Biochemist: The target is a Roadblock/LAMTOR2 domain-containing protein from a Gammaproteobacteria bacterium, and the binder is a 91-residue minibinder.

Target sequence: MSRNEIDGKLRSELRSILKKMNSLSSSIEASAVTTTDGIVLASELGKGIDPDRFGAMCATLLALSKRAVKETSRGELKLVLVQGSEGAMLVVQIENKGVLALSTNPKANLGMIFFEAKKTATEISSLL

Starting binder: DSDDLKYVQIRLKDPPVSIDLVFEGDEVDVFIQQLDDNGEYEKLLAVLFIPLKKKLSDEEIKKVVEEIIEEAKGKEPEEVVDIVEDILKKA

A model of the two together, with the target as the first chain:
Amino acid sequence: MSRNEIDGKLRSELRSILKKMNSLSSSIEASAVTTTDGIVLASELGKGIDPDRFGAMCATLLALSKRAVKETSRGELKLVLVQGSEGAMLVVQIENKGVLALSTNPKANLGMIFFEAKKTATEISSLL
Amino acid sequence: DSDDLKYVQIRLKDPPVSIDLVFEGDEVDVFIQQLDDNGEYEKLLAVLFIPLKKKLSDEEIKKVVEEIIEEAKGKEPEEVVDIVEDILKKA
Repeated sequence: MSRNEIDGKLRSELRSILKKMNSLSSSIEASAVTTTDGIVLASELGKGIDPDRFGAMCATLLALSKRAVKETSRGELKLVLVQGSEGAMLVVQIENKGVLALSTNPKANLGMIFFEAKKTATEISSLL
Repeated sequence: DSDDLKYVQIRLKDPPVSIDLVFEGDEVDVFIQQLDDNGEYEKLLAVLFIPLKKKLSDEEIKKVVEEIIEEAKGKEPEEVVDIVEDILKKA
């Protein structure tokens, strides 16, 4: 199996997992899996969202957040939550392998979404 | 390990809040959100990351949930945050 065929199979599996996660709540509007340096491995993004910008932004948020908790002696990073007036963005680590990011509308059940994101990150980790 | 991951939601009418508990091993992560008149999520009141003394069994989780419901009824939303934290730290 060629590298392109392996990459395509992984992307298809990751997209399937993202679709399943997104279907659990209509409040989830977009999601993506990236490498730790922001290269998009798979995404289920809405129209008007550039996957490469989304991935780079998520990796930057994660890196800065990890630095912030370390520099202020707050221990280990537990959650990146960016609350906007039109919804939230949640960034969760996939061990040392990648980043799971999602965005929500303003009426999201953030607790349930956090639970599903953690569960999804564990599932994705087994594929990477 | 996803085998340790459990989710429990408590929805109260008075005060109108949702208390979402995510148990993972010997930790519980808590989201407390205010609900509007239609029961929809309005704003985030608190996010708590609480270390537990041990991993709780399903029976122990049920007892904690029952205690949270009993103690939180009729309280102000800010009091609910403190009540949940106190109960979980003792669990």

Where is the site?

Structural biologist: It centres on the target helix running from Leu110 through Thr122, with the preceding loop and a neighbouring stretch around Lys78 and Leu79. The binder meets it mainly with four strands. All structures and binding changes here are computed, with no measurement to confirm them.

Biochemist: Taking the start as our working design, does Gln33Asn, in strand 3, give better affinity?

Structural biologist: No, predicted affinity is poorer. Gln33 rests against target Leu110, whereas asparagine, one methylene shorter, makes no steady contact, suggesting that reach matters here. Binder Leu44 also loses Leu110, and binder Ser2 leaves target Thr122. We keep glutamine.

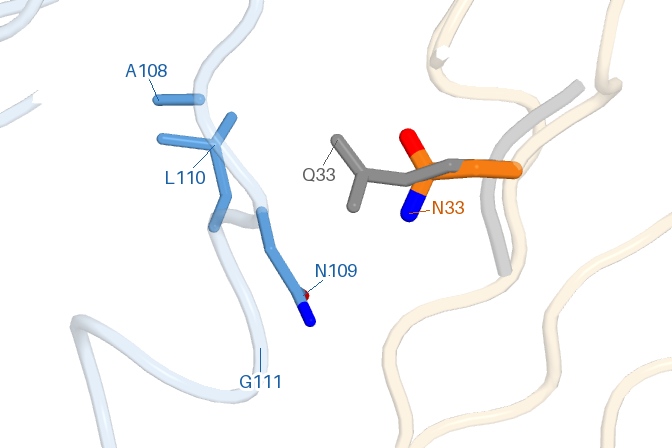
Gln33Asn near target Ala108, Asn109, Leu110 and Gly111, with the old side chain gray, the new one orange and target residues blue. Only one of the repeated predictions is pictured each time, with dashes for its possible hydrogen bonds; the discussion ignores those that don't recur across predictions.

Biochemist: Is binding impaired by Asp20Arg + Phe49Met, in strands 2 and 4?

Structural biologist: Yes, severely, by prediction, so both are dropped. Asp20 lies against target Gly111, and Phe49 against target Lys78 and Leu79. The mutant has no reliable placement on the target, leaving no new contacts to interpret. A long, positive arginine might fit poorly against this lysine-bearing helix, but the pair doesn't separate the two effects.

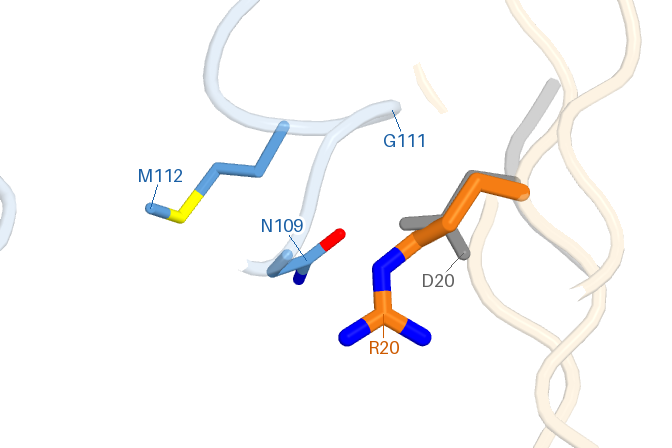
Asp20Arg with target Asn109, Gly111 and Met112.

Biochemist: Is the binder improved by Phe49Ile?

Structural biologist: It appears not; predicted binding is unchanged. Isoleucine keeps target Leu79 but gives up Lys78. Binder Val22 gains target Phe114, while binder Phe31 loses Leu79 and binder Asp29 loses its salt bridge to target Lys118. The ring seems dispensable, though without a gain we keep it.

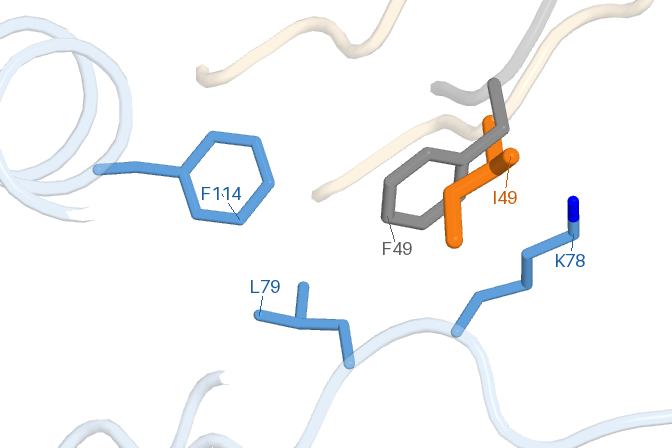
Phe49Ile with target Lys78, Leu79 and Phe114.

Biochemist: If Leu44Ile were made, in strand 4, would the binder lose grip?

Structural biologist: No, its modelled grip stays the same. Both isomers sit against target Leu110, and binder Phe49 picks up target Phe114. This hydrophobic contact apparently accepts either branching pattern. Leucine stays.

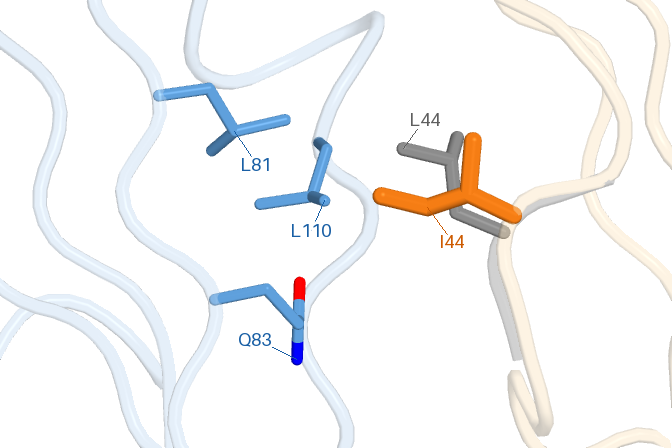
Leu44Ile with target Leu81, Gln83 and Leu110.

Biochemist: After Tyr7Trp + Glu24Ala, in strands 1 and 2, how well does it bind?

Structural biologist: Probably less well than the working design. Tryptophan still covers target Met112 and Phe115 but lacks tyrosine's hydrogen bond to target Asn109. Alanine only grazes target Lys118, where glutamate forms a salt bridge. Either lost polar contact, or the larger ring, could be responsible, and neither mutation is kept.

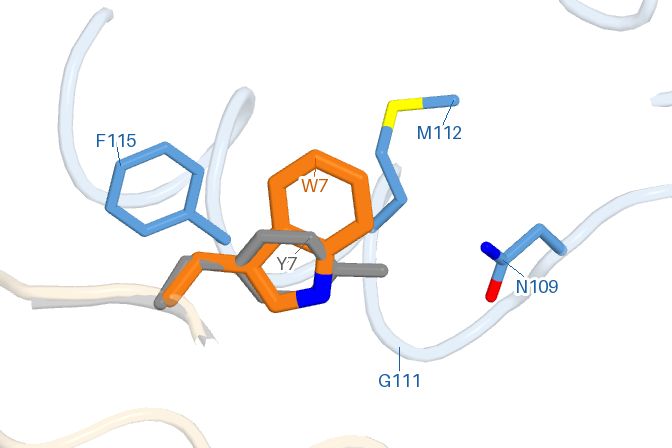
Tyr7Trp with target Asn109, Gly111, Met112 and Phe115.

Biochemist: Does Phe49Val + Ala91Val, the latter at the binder's C-terminus, raise affinity?

Structural biologist: No, computed affinity is about equal. Val49 only brushes target Lys78 and loses Leu79, with the same shifts at binder Val22, Asp29 and Phe31 that isoleucine brings. Neither residue at 91 holds steady contact. Position 49 seems to contribute little, and the working design stands.

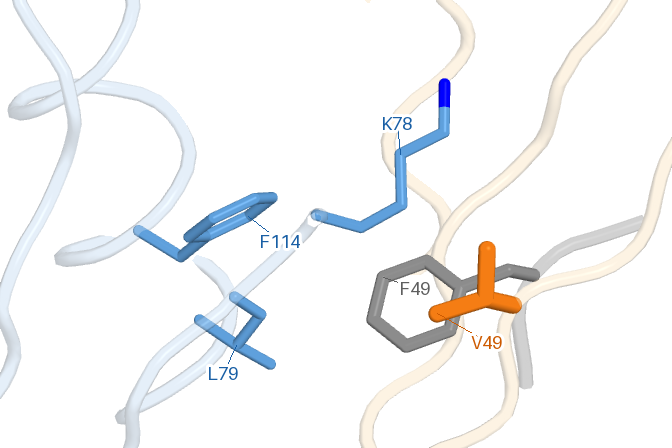
Phe49Val with target Lys78, Leu79 and Phe114.

Biochemist: Is binding impaired by Glu40Lys, in the loop between strands 3 and 4?

Structural biologist: No, it's predicted to be preserved. Glu40 hardly reaches target Lys107, and lysine has no steady partner, so reversing the charge probably has little to disrupt. We keep glutamate.

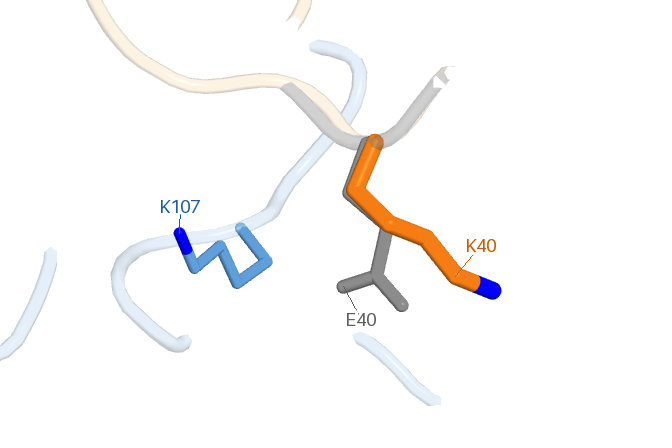
Glu40Lys with target Lys107.

Biochemist: Is the binder improved by Tyr7Leu?

Structural biologist: It appears not; the prediction hardly moves, and tyrosine stays. Leucine retains target Met112 and Phe115 without the Asn109 hydrogen bond, while binder Asp20 gains one to the Met112 backbone. Hydrophobic cover may therefore be what matters at 7. That makes the lost salt bridge or tryptophan's bulk the likelier explanation for Tyr7Trp + Glu24Ala.

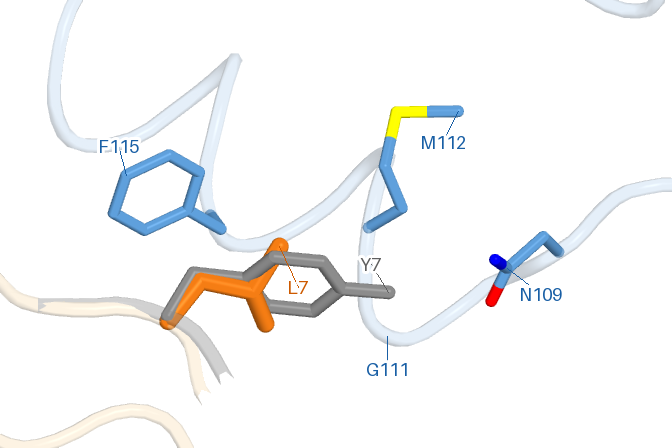
Tyr7Leu with target Asn109, Gly111, Met112 and Phe115.

Biochemist: Would Glu27Gln, in strand 3, loosen its grip?

Structural biologist: No, the expected grip is the same. The salt bridge to target Lys78 becomes a hydrogen bond, so a neutral polar partner seems sufficient for this lysine. Glutamate is retained.

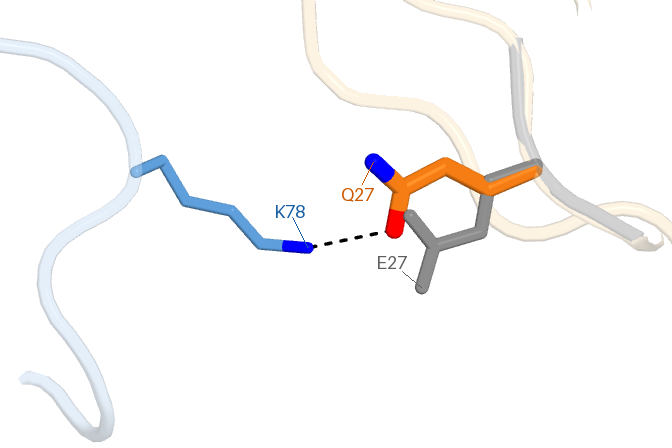
Glu27Gln with target Lys78.

Biochemist: How well does it bind after Leu5Val, in strand 1?

Structural biologist: Probably less well. Leucine spans target Phe115, Lys118 and Lys119, whereas valine reaches only Phe115. Lysine's methylenes offer a nonpolar surface, which the shorter side chain presumably leaves uncovered. Binder Ser2 also leaves target Thr122, but it does so in the neutral mutants too, so that explains little. Leucine stays.

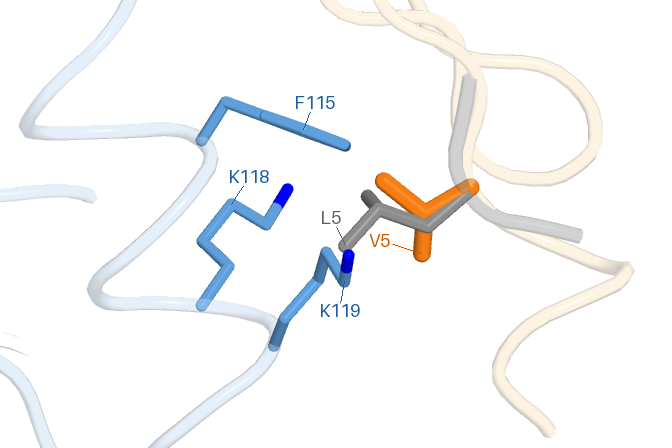
Leu5Val with target Phe115, Lys118 and Lys119.

Biochemist: Does Glu24Asp give better affinity than the working design has?

Structural biologist: Yes, better predicted affinity, and this becomes the working design. Aspartate keeps the salt bridge to target Lys118, and binder Phe49 gains target Phe114. A shorter acid may sacrifice less flexibility on pairing. The contacts don't settle it, since Leu44Ile gains the same Phe114 contact without benefit.

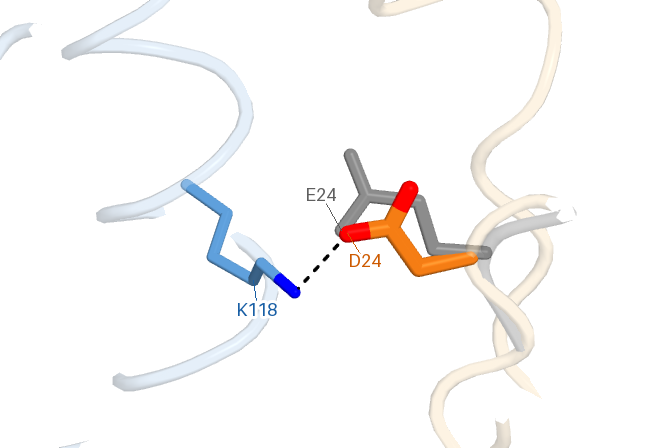
Glu24Asp with target Lys118.

Biochemist: Is binding impaired by Ser2Leu + Tyr41Pro, both in binder loops?

Structural biologist: Not at all; it's predicted to be enhanced, and both are carried forward. Serine only skims target Thr122, whereas leucine settles against it and Lys119. Pro41 gives up tyrosine's hydrogen bond to target Asn109, keeps touching Ala108 and Asn109, and adds Lys107, which also forms a salt bridge with binder Asp36. More nonpolar cover and a stiffer loop are both plausible causes, so neither mutation takes the credit alone.

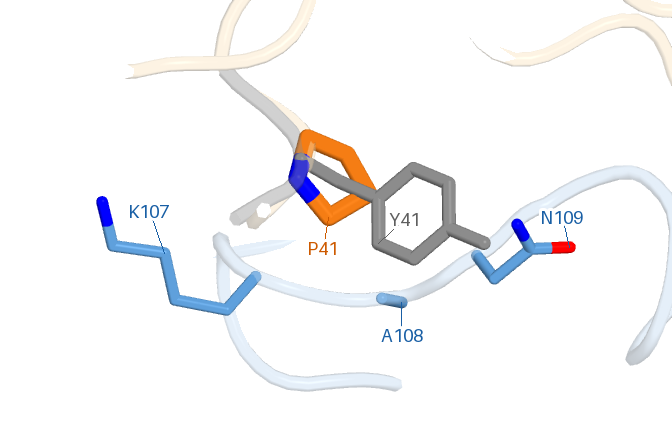
Tyr41Pro with target Lys107, Ala108 and Asn109.

Biochemist: Is the binder improved by Val65Ala, in its first helix?

Structural biologist: It appears not; computed binding is similar. Neither side chain makes steady contact with the target. A hydrogen bond appears between binder Ser18 and target Asn109 without evident benefit, and valine stays.

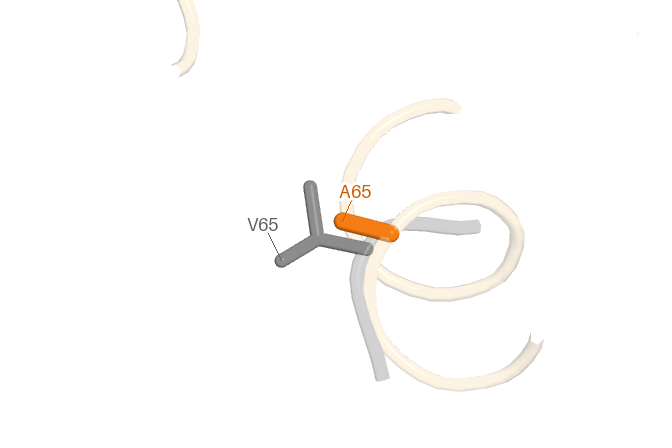
Val65Ala, with no target residue close enough to be drawn.

Biochemist: If Asp29Tyr were made, in strand 3, would it lose grip?

Structural biologist: No, its modelled grip tightens, making this the working design. Aspartate touches target Phe114 and pairs with Lys118. Tyrosine surrenders that salt bridge, keeps Phe114, and lies against target Lys78 while hydrogen bonding to its backbone. A ring tipped with a hydroxyl plausibly suits this mixed surface, and binder Asp24 still serves Lys118, now nestling against it too. Binder Tyr7 gains target Gly111 and binder Val22 gains Phe114, while binder Phe49 releases Leu79 and Phe114.

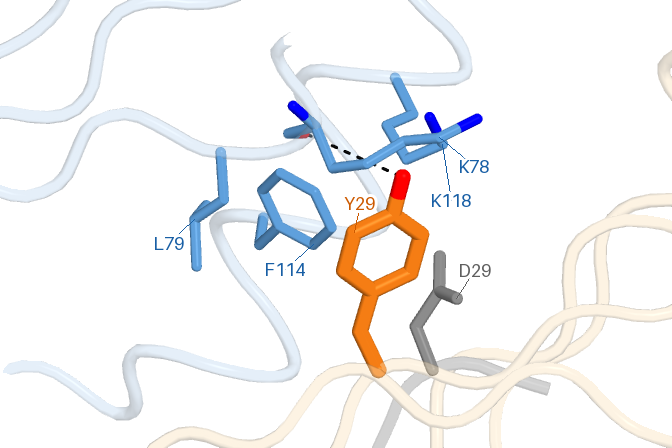
Asp29Tyr with target Lys78, Leu79, Phe114 and Lys118.

Biochemist: After Glu40Asp, how well does it bind?

Structural biologist: Probably about as well as before. Aspartate turns a glancing contact with target Lys107 into close contact and a salt bridge. Given that lysine is also tolerated at 40, this pairing may be too exposed to water to matter. Glutamate remains.

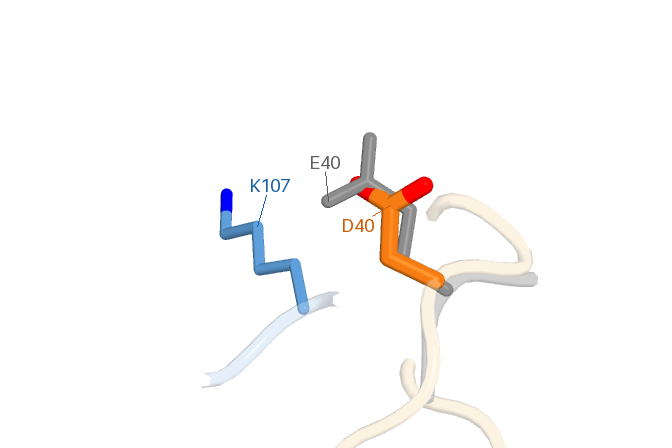
Glu40Asp with target Lys107.

Biochemist: Does Leu5Met + Gln9Asn, both in strand 1, give better affinity?

Structural biologist: No, predicted affinity is about equal, and neither is adopted. Methionine spans target Phe115, Lys118 and Lys119 as leucine does, consistent with position 5 needing more length than valine offers. Asn9 loses glutamine's faint contact with target Asn109. Binder Asp20 shifts its backbone hydrogen bond from target Met112 to Gly111, and binder Tyr7 leaves Gly111.

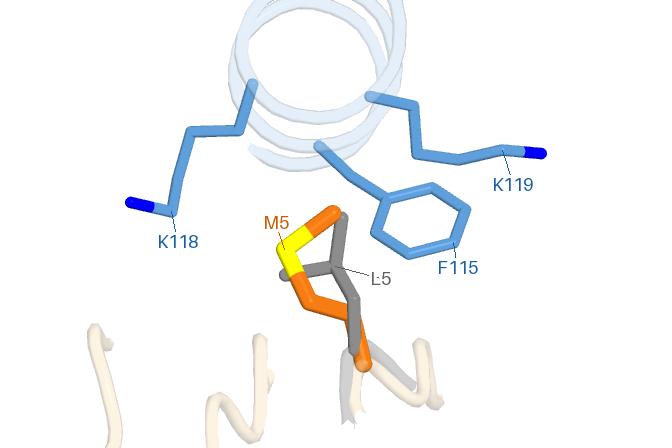
Leu5Met with target Phe115, Lys118 and Lys119.

Biochemist: Is binding impaired by Phe49Trp?

Structural biologist: No, it's preserved in the prediction. Either ring leans on target Lys78, so the extra bulk finds no new partner, and phenylalanine stays. This tolerance makes arginine the likelier problem in Asp20Arg + Phe49Met, although methionine never appears alone at 49.

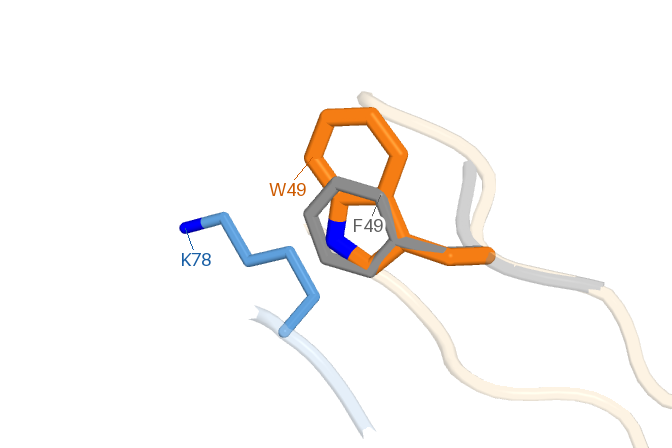
Phe49Trp with target Lys78.

Biochemist: Which design comes out best overall?

Structural biologist: The one carrying Ser2Leu + Glu24Asp + Asp29Tyr + Tyr41Pro. It is predicted to bind far better than the start, with a confidently modelled interface.

Final binder: DLDDLKYVQIRLKDPPVSIDLVFDGDEVYVFIQQLDDNGEPEKLLAVLFIPLKKKLSDEEIKKVVEEIIEEAKGKEPEEVVDIVEDILKKA

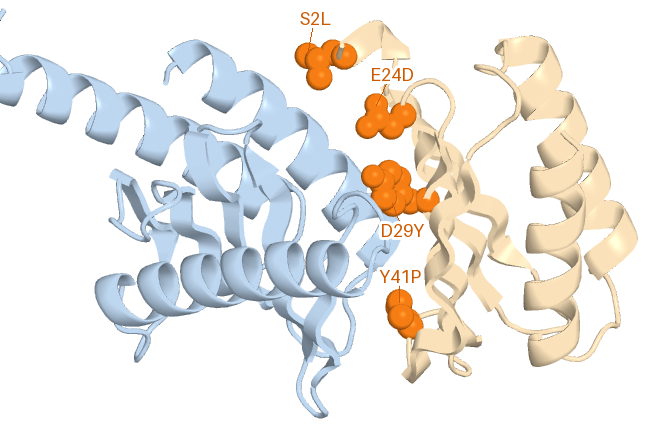
The whole final complex, with the target pale blue, the binder pale orange and side chains that differ from the start as orange spheres.

Biochemist: So what does this target want from a binder?

Structural biologist: The predictions favor nonpolar cover along its helix. Binder position 5 needs the reach of leucine or methionine to span target Phe115, Lys118 and Lys119, while tyrosine or leucine at 7 covers Met112 and Phe115. Binder Val22 and Phe31 meet target Phe114, though neither is varied. Target Leu110 is served by binder Phe31, leucine or isoleucine at 44, and glutamine at 33, which in the final model also hydrogen bonds to the Ala108 and Leu110 backbone.

Around that core, they favor aspartate at 24 for target Lys118, tyrosine at 29 between target Lys78 and Phe114, and leucine at 2 together with proline at 41. Binder Asp20 is worth keeping against target Gly111 and Met112. Positions 40 and 49 are permissive, and 27 accepts an acid or its amide.

They argue against shortening binder residues 5 or 33, and against Asp20Arg + Phe49Met and Tyr7Trp + Glu24Ala as pairs. Nor should every target lysine be assumed to want an acid: an added salt bridge can bring no predicted gain, and exchanging one for a well-placed ring can help.